Designing a nanobody against a cyanobacterial DUF1499 protein

The target is a DUF1499 domain-containing protein from the Cyanobacteriota/Melainabacteria group: MAPKVGMNQDQFQPLSKTPNCRSSMADPQNSTYYVAPLTYTCSREAARNKLMAVLKALPLTHLVKSDENYLYYQCRTKVFKFTDDVEFYFPEADGLIHMRSASRIGYNDWGTNLRRLEGIRAEFAKA

The starting nanobody is: QVQLQESGGGLVQPGGSLRLSCAASGTGANLDFMGWYRQAPGKERELVASINEGDNTQYAESVEGRFTISRDNVKNTLYLQMNSLKPEDTAMYYCRDLRYGSWGQGTQVTVSS

Modelled complex:
């Protein structure tokens, strides 16, 4: 199945209707789909490099696309080797990194996408 | 939807202090994830302080140790305590709701002898 990834007019692609995805661009009141963005107070380039270092240390995770303001990674699960798509978007002069993590198939991700993004947040805060 | 109103800016001498306030109102207004930004003449807007739902704070290096972000959820008001002010702190200061992206209108801080 082709991934539904990429930016359209500064927005991530819409989320699936199944509870196997998280986005910082979802409605903040919708706890099924929402996750807060990351914040940074350094330059955007420094924040981007810091985030890439965090992701490089994750198992089963590889970079697919890298732009000045957008990163796309694919993450495999240890069980069954399913692929999750993980994206980051850096709006200009904003101090935020928007995040999206989505499973391609299945209904229930057992909290995997949220757990992934919160783990990245914790490591990003340390670096 | 969320409306933010800053106040407390003004003219202050170097070494002085100011406390900025940001009153939040409107449907869904809360202070769970908030930031203070500033923009000096000829410069890009920058995030200087943020506070998240768990009270974790983050500060730009240029203000760390001098500025303190805080909130009062009873008054629905975000604060920025600015101590030991320097001329380079001169800027328009904005509060922002980081969940919804809403901006306040800004309050001017000028640090000059």
């Amino acid at each position: 199945m082709a991934p539904k990834v990429g930016m359209n007019q500064d927005q991530f692609q819409p989320l699936s209707k199944t509870p196997n995805c998280r986005s910082s661009m979802a409605d903040p009141q919708n706890s099924t789909y929402y996750v807060a963005p990351l914040t940074y107070t350094c330059s955007r380039e420094a924040a981007r490099n810091k985030l890439m270092a965090v992701l490089k240390a994750l198992p089963l995770t590889h970079l697919v696309k890298s732009d000045e303001n957008y990163l796309y990674y694919q993450c495999r699960t240890k069980v069954f080797k399913f692929t999750d798509d993980v994206e980051f978007y850096f709006p200009e002069a904003d101090g935020l990194i928007h995040m999206r993590s989505a499973s391609r198939i299945g209904y229930n991700d057992w909290g995997t996408n949220l757990r992934r993004l919160e783990g990245i947040r914790a490591e990003f805060a340390k670096a | 939807q969320v409306q933010l109103q800053e106040s407390g800016g003004g003219l202050v001498q170097p070494g002085g202090s100011l406390r900025l306030s940001c009153a939040a109102s409107g449907t869904g207004a809360n202070l769970d994830f908030m930031g203070w930004y500033r923009q000096a003449p000829g410069k890009e807007r920058e995030l200087v302080a943020s506070i998240n739902e768990g009270d974790n704070t983050q500060y730009a290096e240029s203000v760390e140790g001098r500025f303190t972000i805080s909130r009062d959820n009873v008054k629905n008001t975000l604060y920025l305590q600015m101590n030991s002010l320097k001329p380079e702190d001169t800027a328009m200061y904005y509060c922002r709701d980081l969940r919804y992206g809403s901006w306040g209108q800004g309050t001017q801080v000028t640090v000059s002898s």

The site is mostly loops, including target residues Pro28, Gln29, Tyr34, Ala36, Pro37, Thr39 to Thr41 and Ala93 to Leu96, along with His98 on a strand and the helical Arg121 and Ala125. All structures and binding effects here are computed, not measured. Each round mutates the nanobody and compares it with the parent, the best design so far. Numbering is sequential along each chain, not by an antibody scheme.

1. What does arginine do in place of Glu53, a CDR2 residue with no stable target contact? The predicted effect is negative. Arg53 finds no partner either. Ser50 gains a hydrogen bond to target Thr39, but Phe33 slips off target Pro37 and Thr39, and Tyr37 stops packing against target Asp94, suggesting an indirect cost.

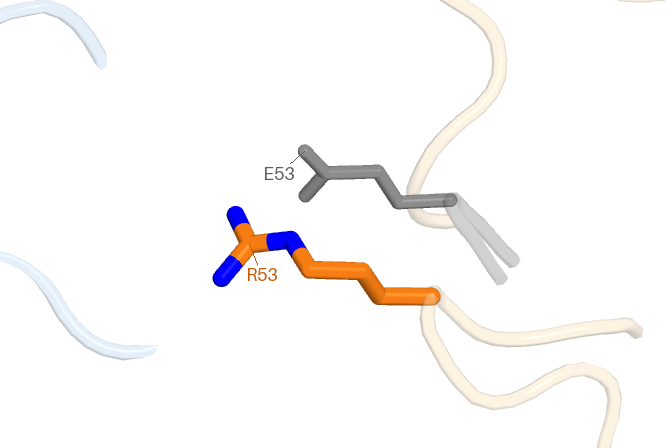
Arginine in place of Glu53, with old side chains gray, new ones orange and target residues blue, though none is near enough to draw here. Throughout, dashed lines are the polar contacts of just the one model drawn; the text follows the consensus of the predictions, so the two can differ.

2. What follows from aspartate in place of both Phe33 and Ser50, with phenylalanine in place of Arg99? Phe33 in CDR1 rests on target Ala36, Pro37 and Thr39, Ser50 in CDR2 grazes Thr39, and Arg99 in CDR3 packs against target Pro28 and hydrogen-bonds to its backbone. The combination is predicted to be strongly deleterious. No reliable binding arrangement emerges. Lost packing or buried charge could be responsible, but the mutations cannot be separated.

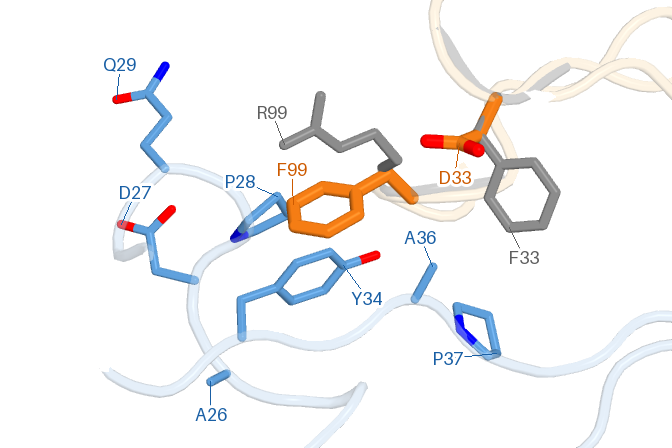
Phe99 and Asp33 near target Pro28, Tyr34, Ala36 and Pro37, with the designs superimposed.

3. How does arginine in place of Glu53 fare alongside leucine in place of Tyr59 and phenylalanine in place of Leu98? Glu53 has no stable partner, Tyr59 in CDR2 brushes target Thr41, and Leu98 in CDR3 lies against target Leu96. This is a better predicted binder and becomes the parent. Leu59 makes a backbone hydrogen bond to Thr41, Phe98 spans target Thr39 and Leu96, and the shifts of round 1 recur. Since Arg53 alone is unfavorable, the gain probably involves one or both other mutations.

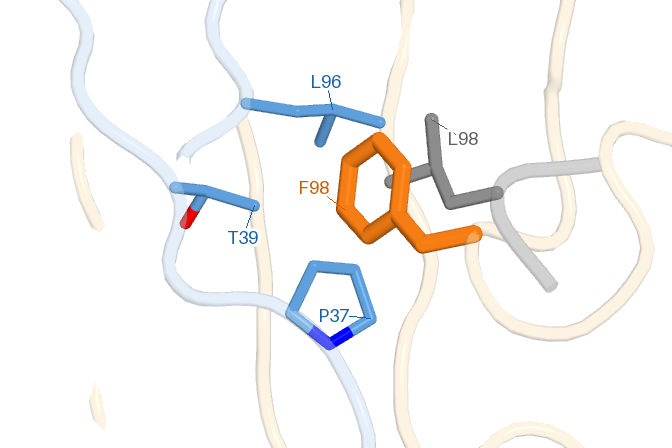
Phenylalanine in place of Leu98, beside target Pro37, Thr39 and Leu96.

4. What about leucine in place of Arg99, which now lies against target Pro28 and Tyr34? The modelled interface deteriorates sharply, leaving no dependable placement. Leucine may lack the reach and flat, charged tip that suit arginine to these rings.

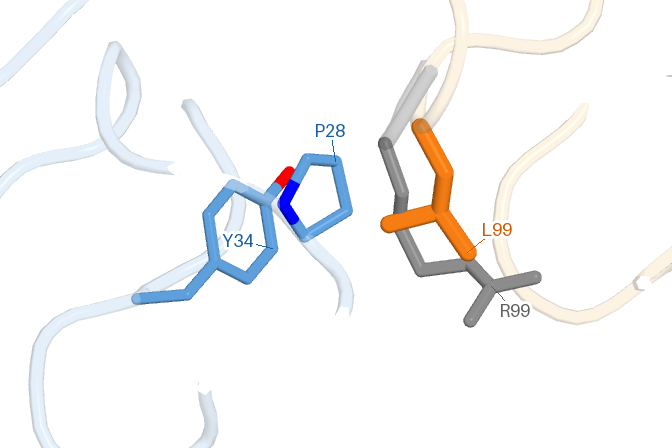
Leucine in place of Arg99, beside target Pro28 and Tyr34.

5. What comes of serine in place of Asn56 and phenylalanine in place of Tyr100? Asn56 in CDR2 skims target Ala125, while Tyr100 in CDR3 packs against target Pro28 and hydrogen-bonds to target Gln29. The predicted effect is positive, and both mutations are kept. Ser56 remains peripheral, and Phe100 rests on both Pro28 and Gln29. The hydrogen bond appears dispensable, though neither mutation can be credited alone.

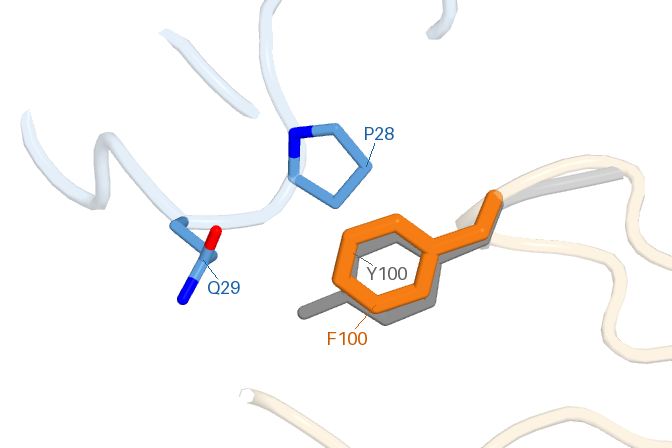
Phenylalanine in place of Tyr100, beside target Pro28 and Gln29.

6. How does the design respond to tyrosine in place of Leu59 and leucine in place of Phe100? Leu59 bonds through its backbone to target Thr41, and Phe100 covers target Pro28 and Gln29. The variant is a much poorer predicted binder. Tyr59 retains the backbone bond and Arg96 gains contact with target Leu96, but Leu100 reaches only Pro28. That makes the missing ring the likelier cause.

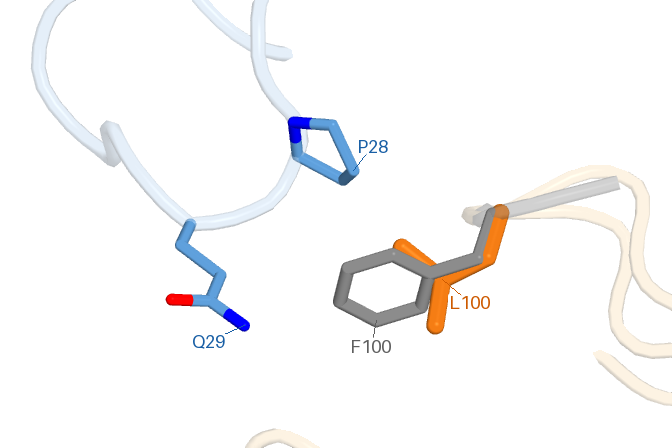
Leucine in place of Phe100, beside target Pro28 and Gln29.

7. What happens with glutamine in place of Ser50, which now packs against target Thr39 and hydrogen-bonds to it? The predicted effect is strongly negative, with no credible complex. Glutamine can also hydrogen-bond, so its extra length is the probable obstacle.

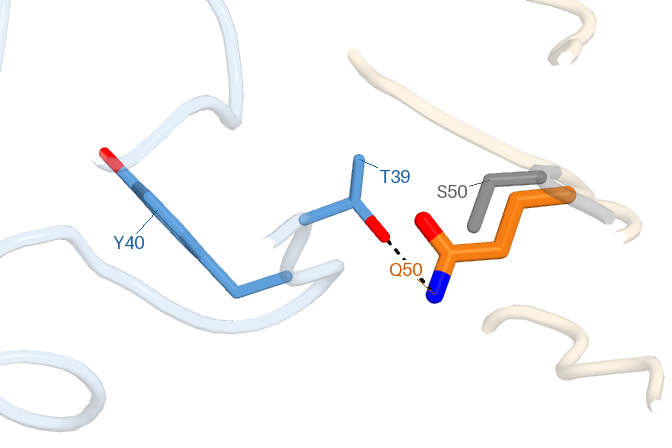
Glutamine in place of Ser50, beside target Thr39 and Tyr40.

8. What does tyrosine bring in place of Asn52, a CDR2 residue in faint contact with target Thr39 and Arg121? It is predicted to be deleterious. Tyr52 hydrogen-bonds to target Glu118 and leans on Arg121, while Phe33 and Leu47 gain packing around target Thr39. However, Leu47 leaves target Gly95 and Arg99 leaves target Pro28, losses that may outweigh the additions.

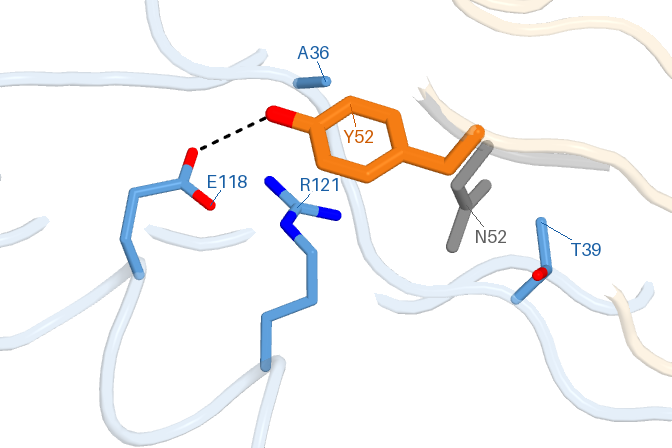
Tyrosine in place of Asn52, among target Ala36, Thr39, Glu118 and Arg121.

9. What is the effect of aspartate in place of both Ser50 and Gln58? These CDR2 residues each hydrogen-bond to target Thr39, with Gln58 also engaging its backbone. The modelled interface deteriorates severely, and the nanobody has no convincing position. Two carboxylates are probably costly to bury, and neither would normally donate a hydrogen bond.

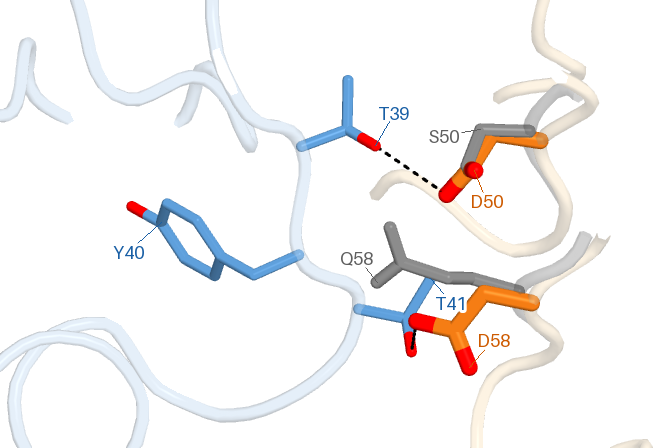
Aspartates in place of Gln58 and Ser50, beside target Thr39, Tyr40 and Thr41.

10. How does histidine behave in place of Ser50, the close hydrogen-bonding partner of target Thr39? It gives a far poorer predicted binder that cannot be placed reliably. The ring, although polar, probably needs more room than is available.

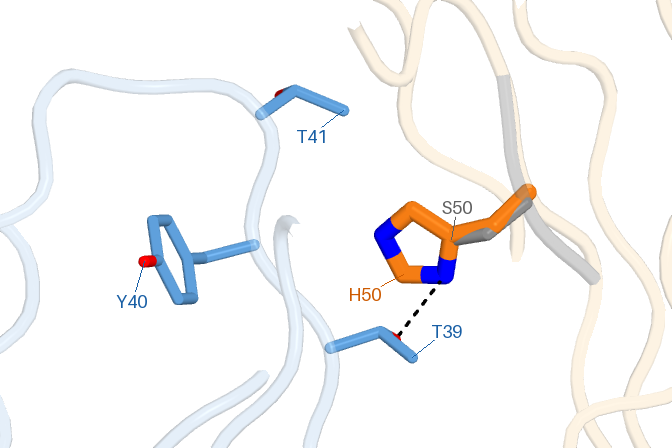
Histidine in place of Ser50, beside target Thr39, Tyr40 and Thr41.

11. What results from tyrosine in place of Ser50, which bonds to target Thr39, plus leucine in place of Phe100, which covers target Pro28 and Gln29? The pair is predicted to be highly deleterious. No trustworthy complex forms in the model. Crowding at position 50 and lost packing at position 100 could both contribute.

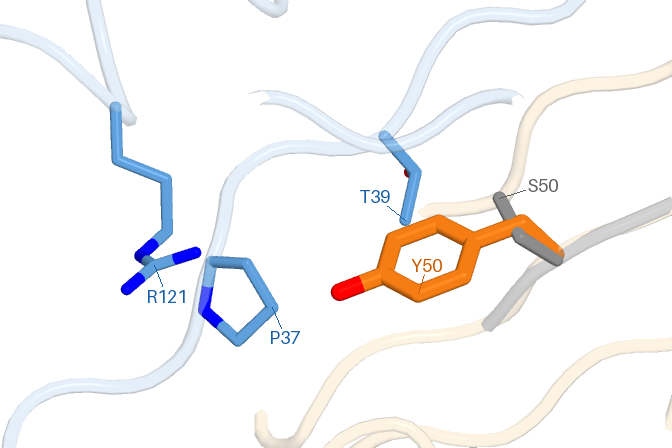
Tyrosine in place of Ser50 near target Pro37, Thr39 and Arg121, with the designs superimposed.

12. What does leucine do in place of Gly101, a CDR3 residue without a stable target contact? The modelled interface improves, and this variant becomes the parent. Leu101 lightly touches target Leu96 and His98, while Leu47 loses target Gly95. Such faint contacts explain little, although replacing glycine may also steady the loop.

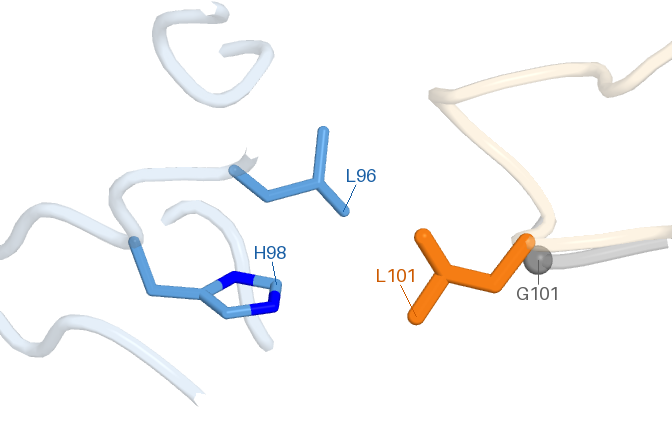
Leucine in place of Gly101, beside target Leu96 and His98.

13. What about aspartate in place of Thr27 and tyrosine in place of Phe98? Thr27 in CDR1 brushes target Gln29, and Phe98 lies across target Thr39 and Leu96. The predicted effect is strongly negative. The nanobody docks differently, with Tyr98 against target Pro91 and Ala93 and making a backbone hydrogen bond to target His98. Asp27 still just brushes Gln29. The added hydroxyl may fit poorly in the original spot, but it is not tested alone.

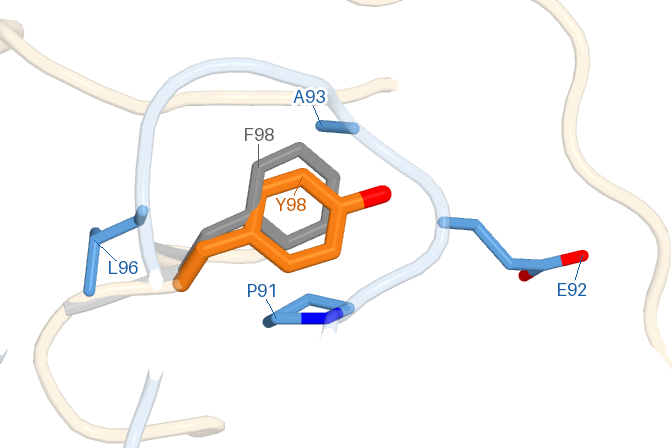
Tyrosine in place of Phe98 near target Pro91, Glu92, Ala93 and Leu96, with the designs superimposed.

14. What follows from serine in place of Arg96, the CDR3 residue that forms a salt bridge with target Asp94? The result is a poorer predicted binder. Ser96 makes no lasting contact, and renewed packing of Tyr37 against Asp94 apparently cannot replace the charge pair.

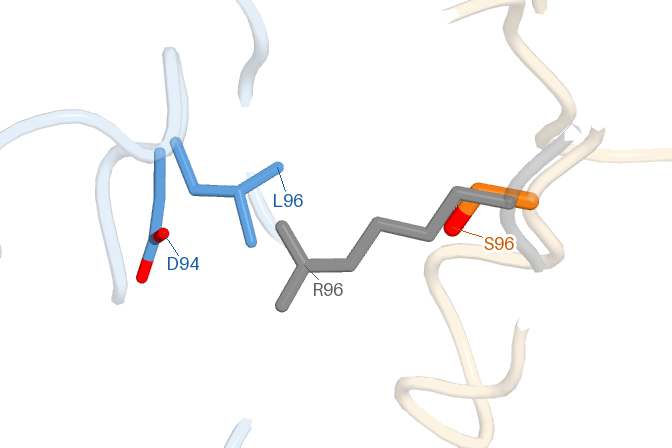
Serine in place of Arg96, beside target Asp94 and Leu96.

15. How does leucine in place of Phe100, the ring over target Pro28 and Gln29, fare on its own? The modelled interface deteriorates greatly. Leu100 only grazes Pro28, suggesting that this patch needs a broad, flat face and that this mutation could account for round 6.

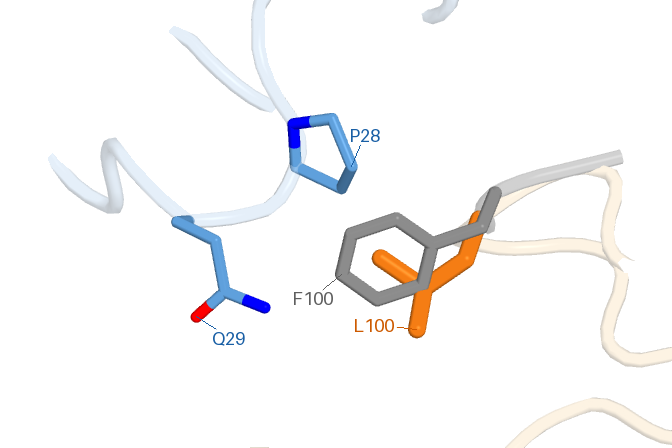
Leucine in place of Phe100, with target Pro28 and Gln29.

16. What does arginine do in place of Ser50, with its hydrogen bond to target Thr39? It is predicted to be very deleterious. The nanobody shifts to another orientation, with Arg50 against target Ala93. Like the other replacements here, it is larger than serine and probably does not fit.

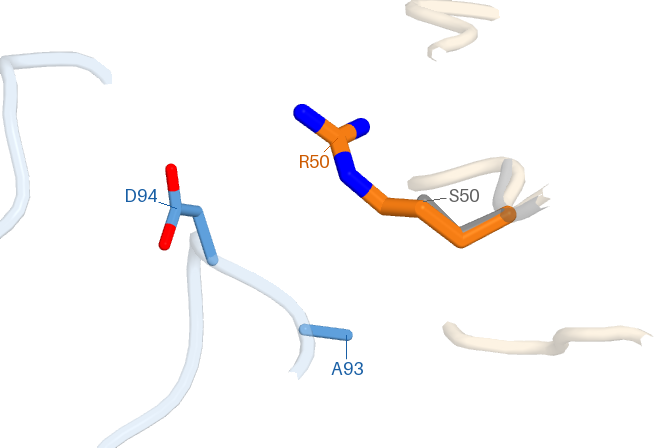
Arginine in place of Ser50 near target Ala93 and Asp94, with the designs superimposed.

The best design comes from round 12 and carries Arg53, Ser56, Leu59, Phe98, Phe100 and Leu101. It is a far better predicted binder than the start, with a confidently modelled interface: QVQLQESGGGLVQPGGSLRLSCAASGTGANLDFMGWYRQAPGKERELVASINRGDSTQLAESVEGRFTISRDNVKNTLYLQMNSLKPEDTAMYYCRDFRFLSWGQGTQVTVSS

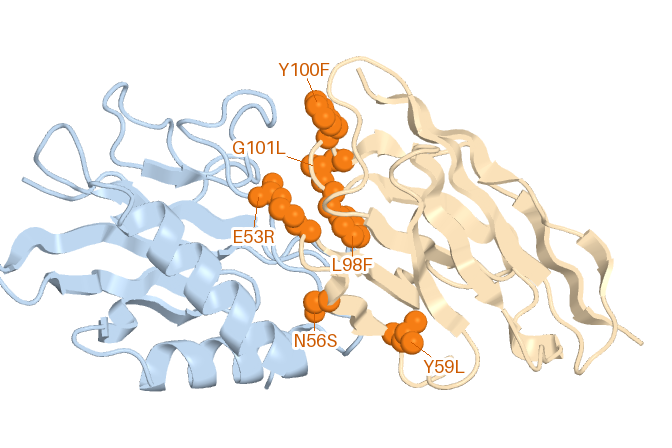
The whole final complex, with the target pale blue, the nanobody pale orange and the changed side chains as orange spheres.

The predictions favor a small serine at nanobody position 50 facing target Thr39, supported by hydrogen bonds from Gln58 and the backbone of residue 59 to Thr39 and Thr41. In CDR3, they favor Arg96 paired with target Asp94, Phe98 across Thr39 and Leu96, Arg99 against Pro28 and Tyr34, an aromatic ring at 100 over Pro28 and Gln29, and leucine over glycine at 101. Phe33 adds packing on target Ala36 and Arg121, while framework Tyr37 and Leu47 meet the Asp94 backbone and Thr41. The preferences at 33, 58 and 98 are less certain, since those positions change only in combinations, and 37 and 47 are never varied.

The predictions disfavor larger side chains at 50, tyrosine at 52, leucine at 99 or 100, and loss of the salt bridge at 96.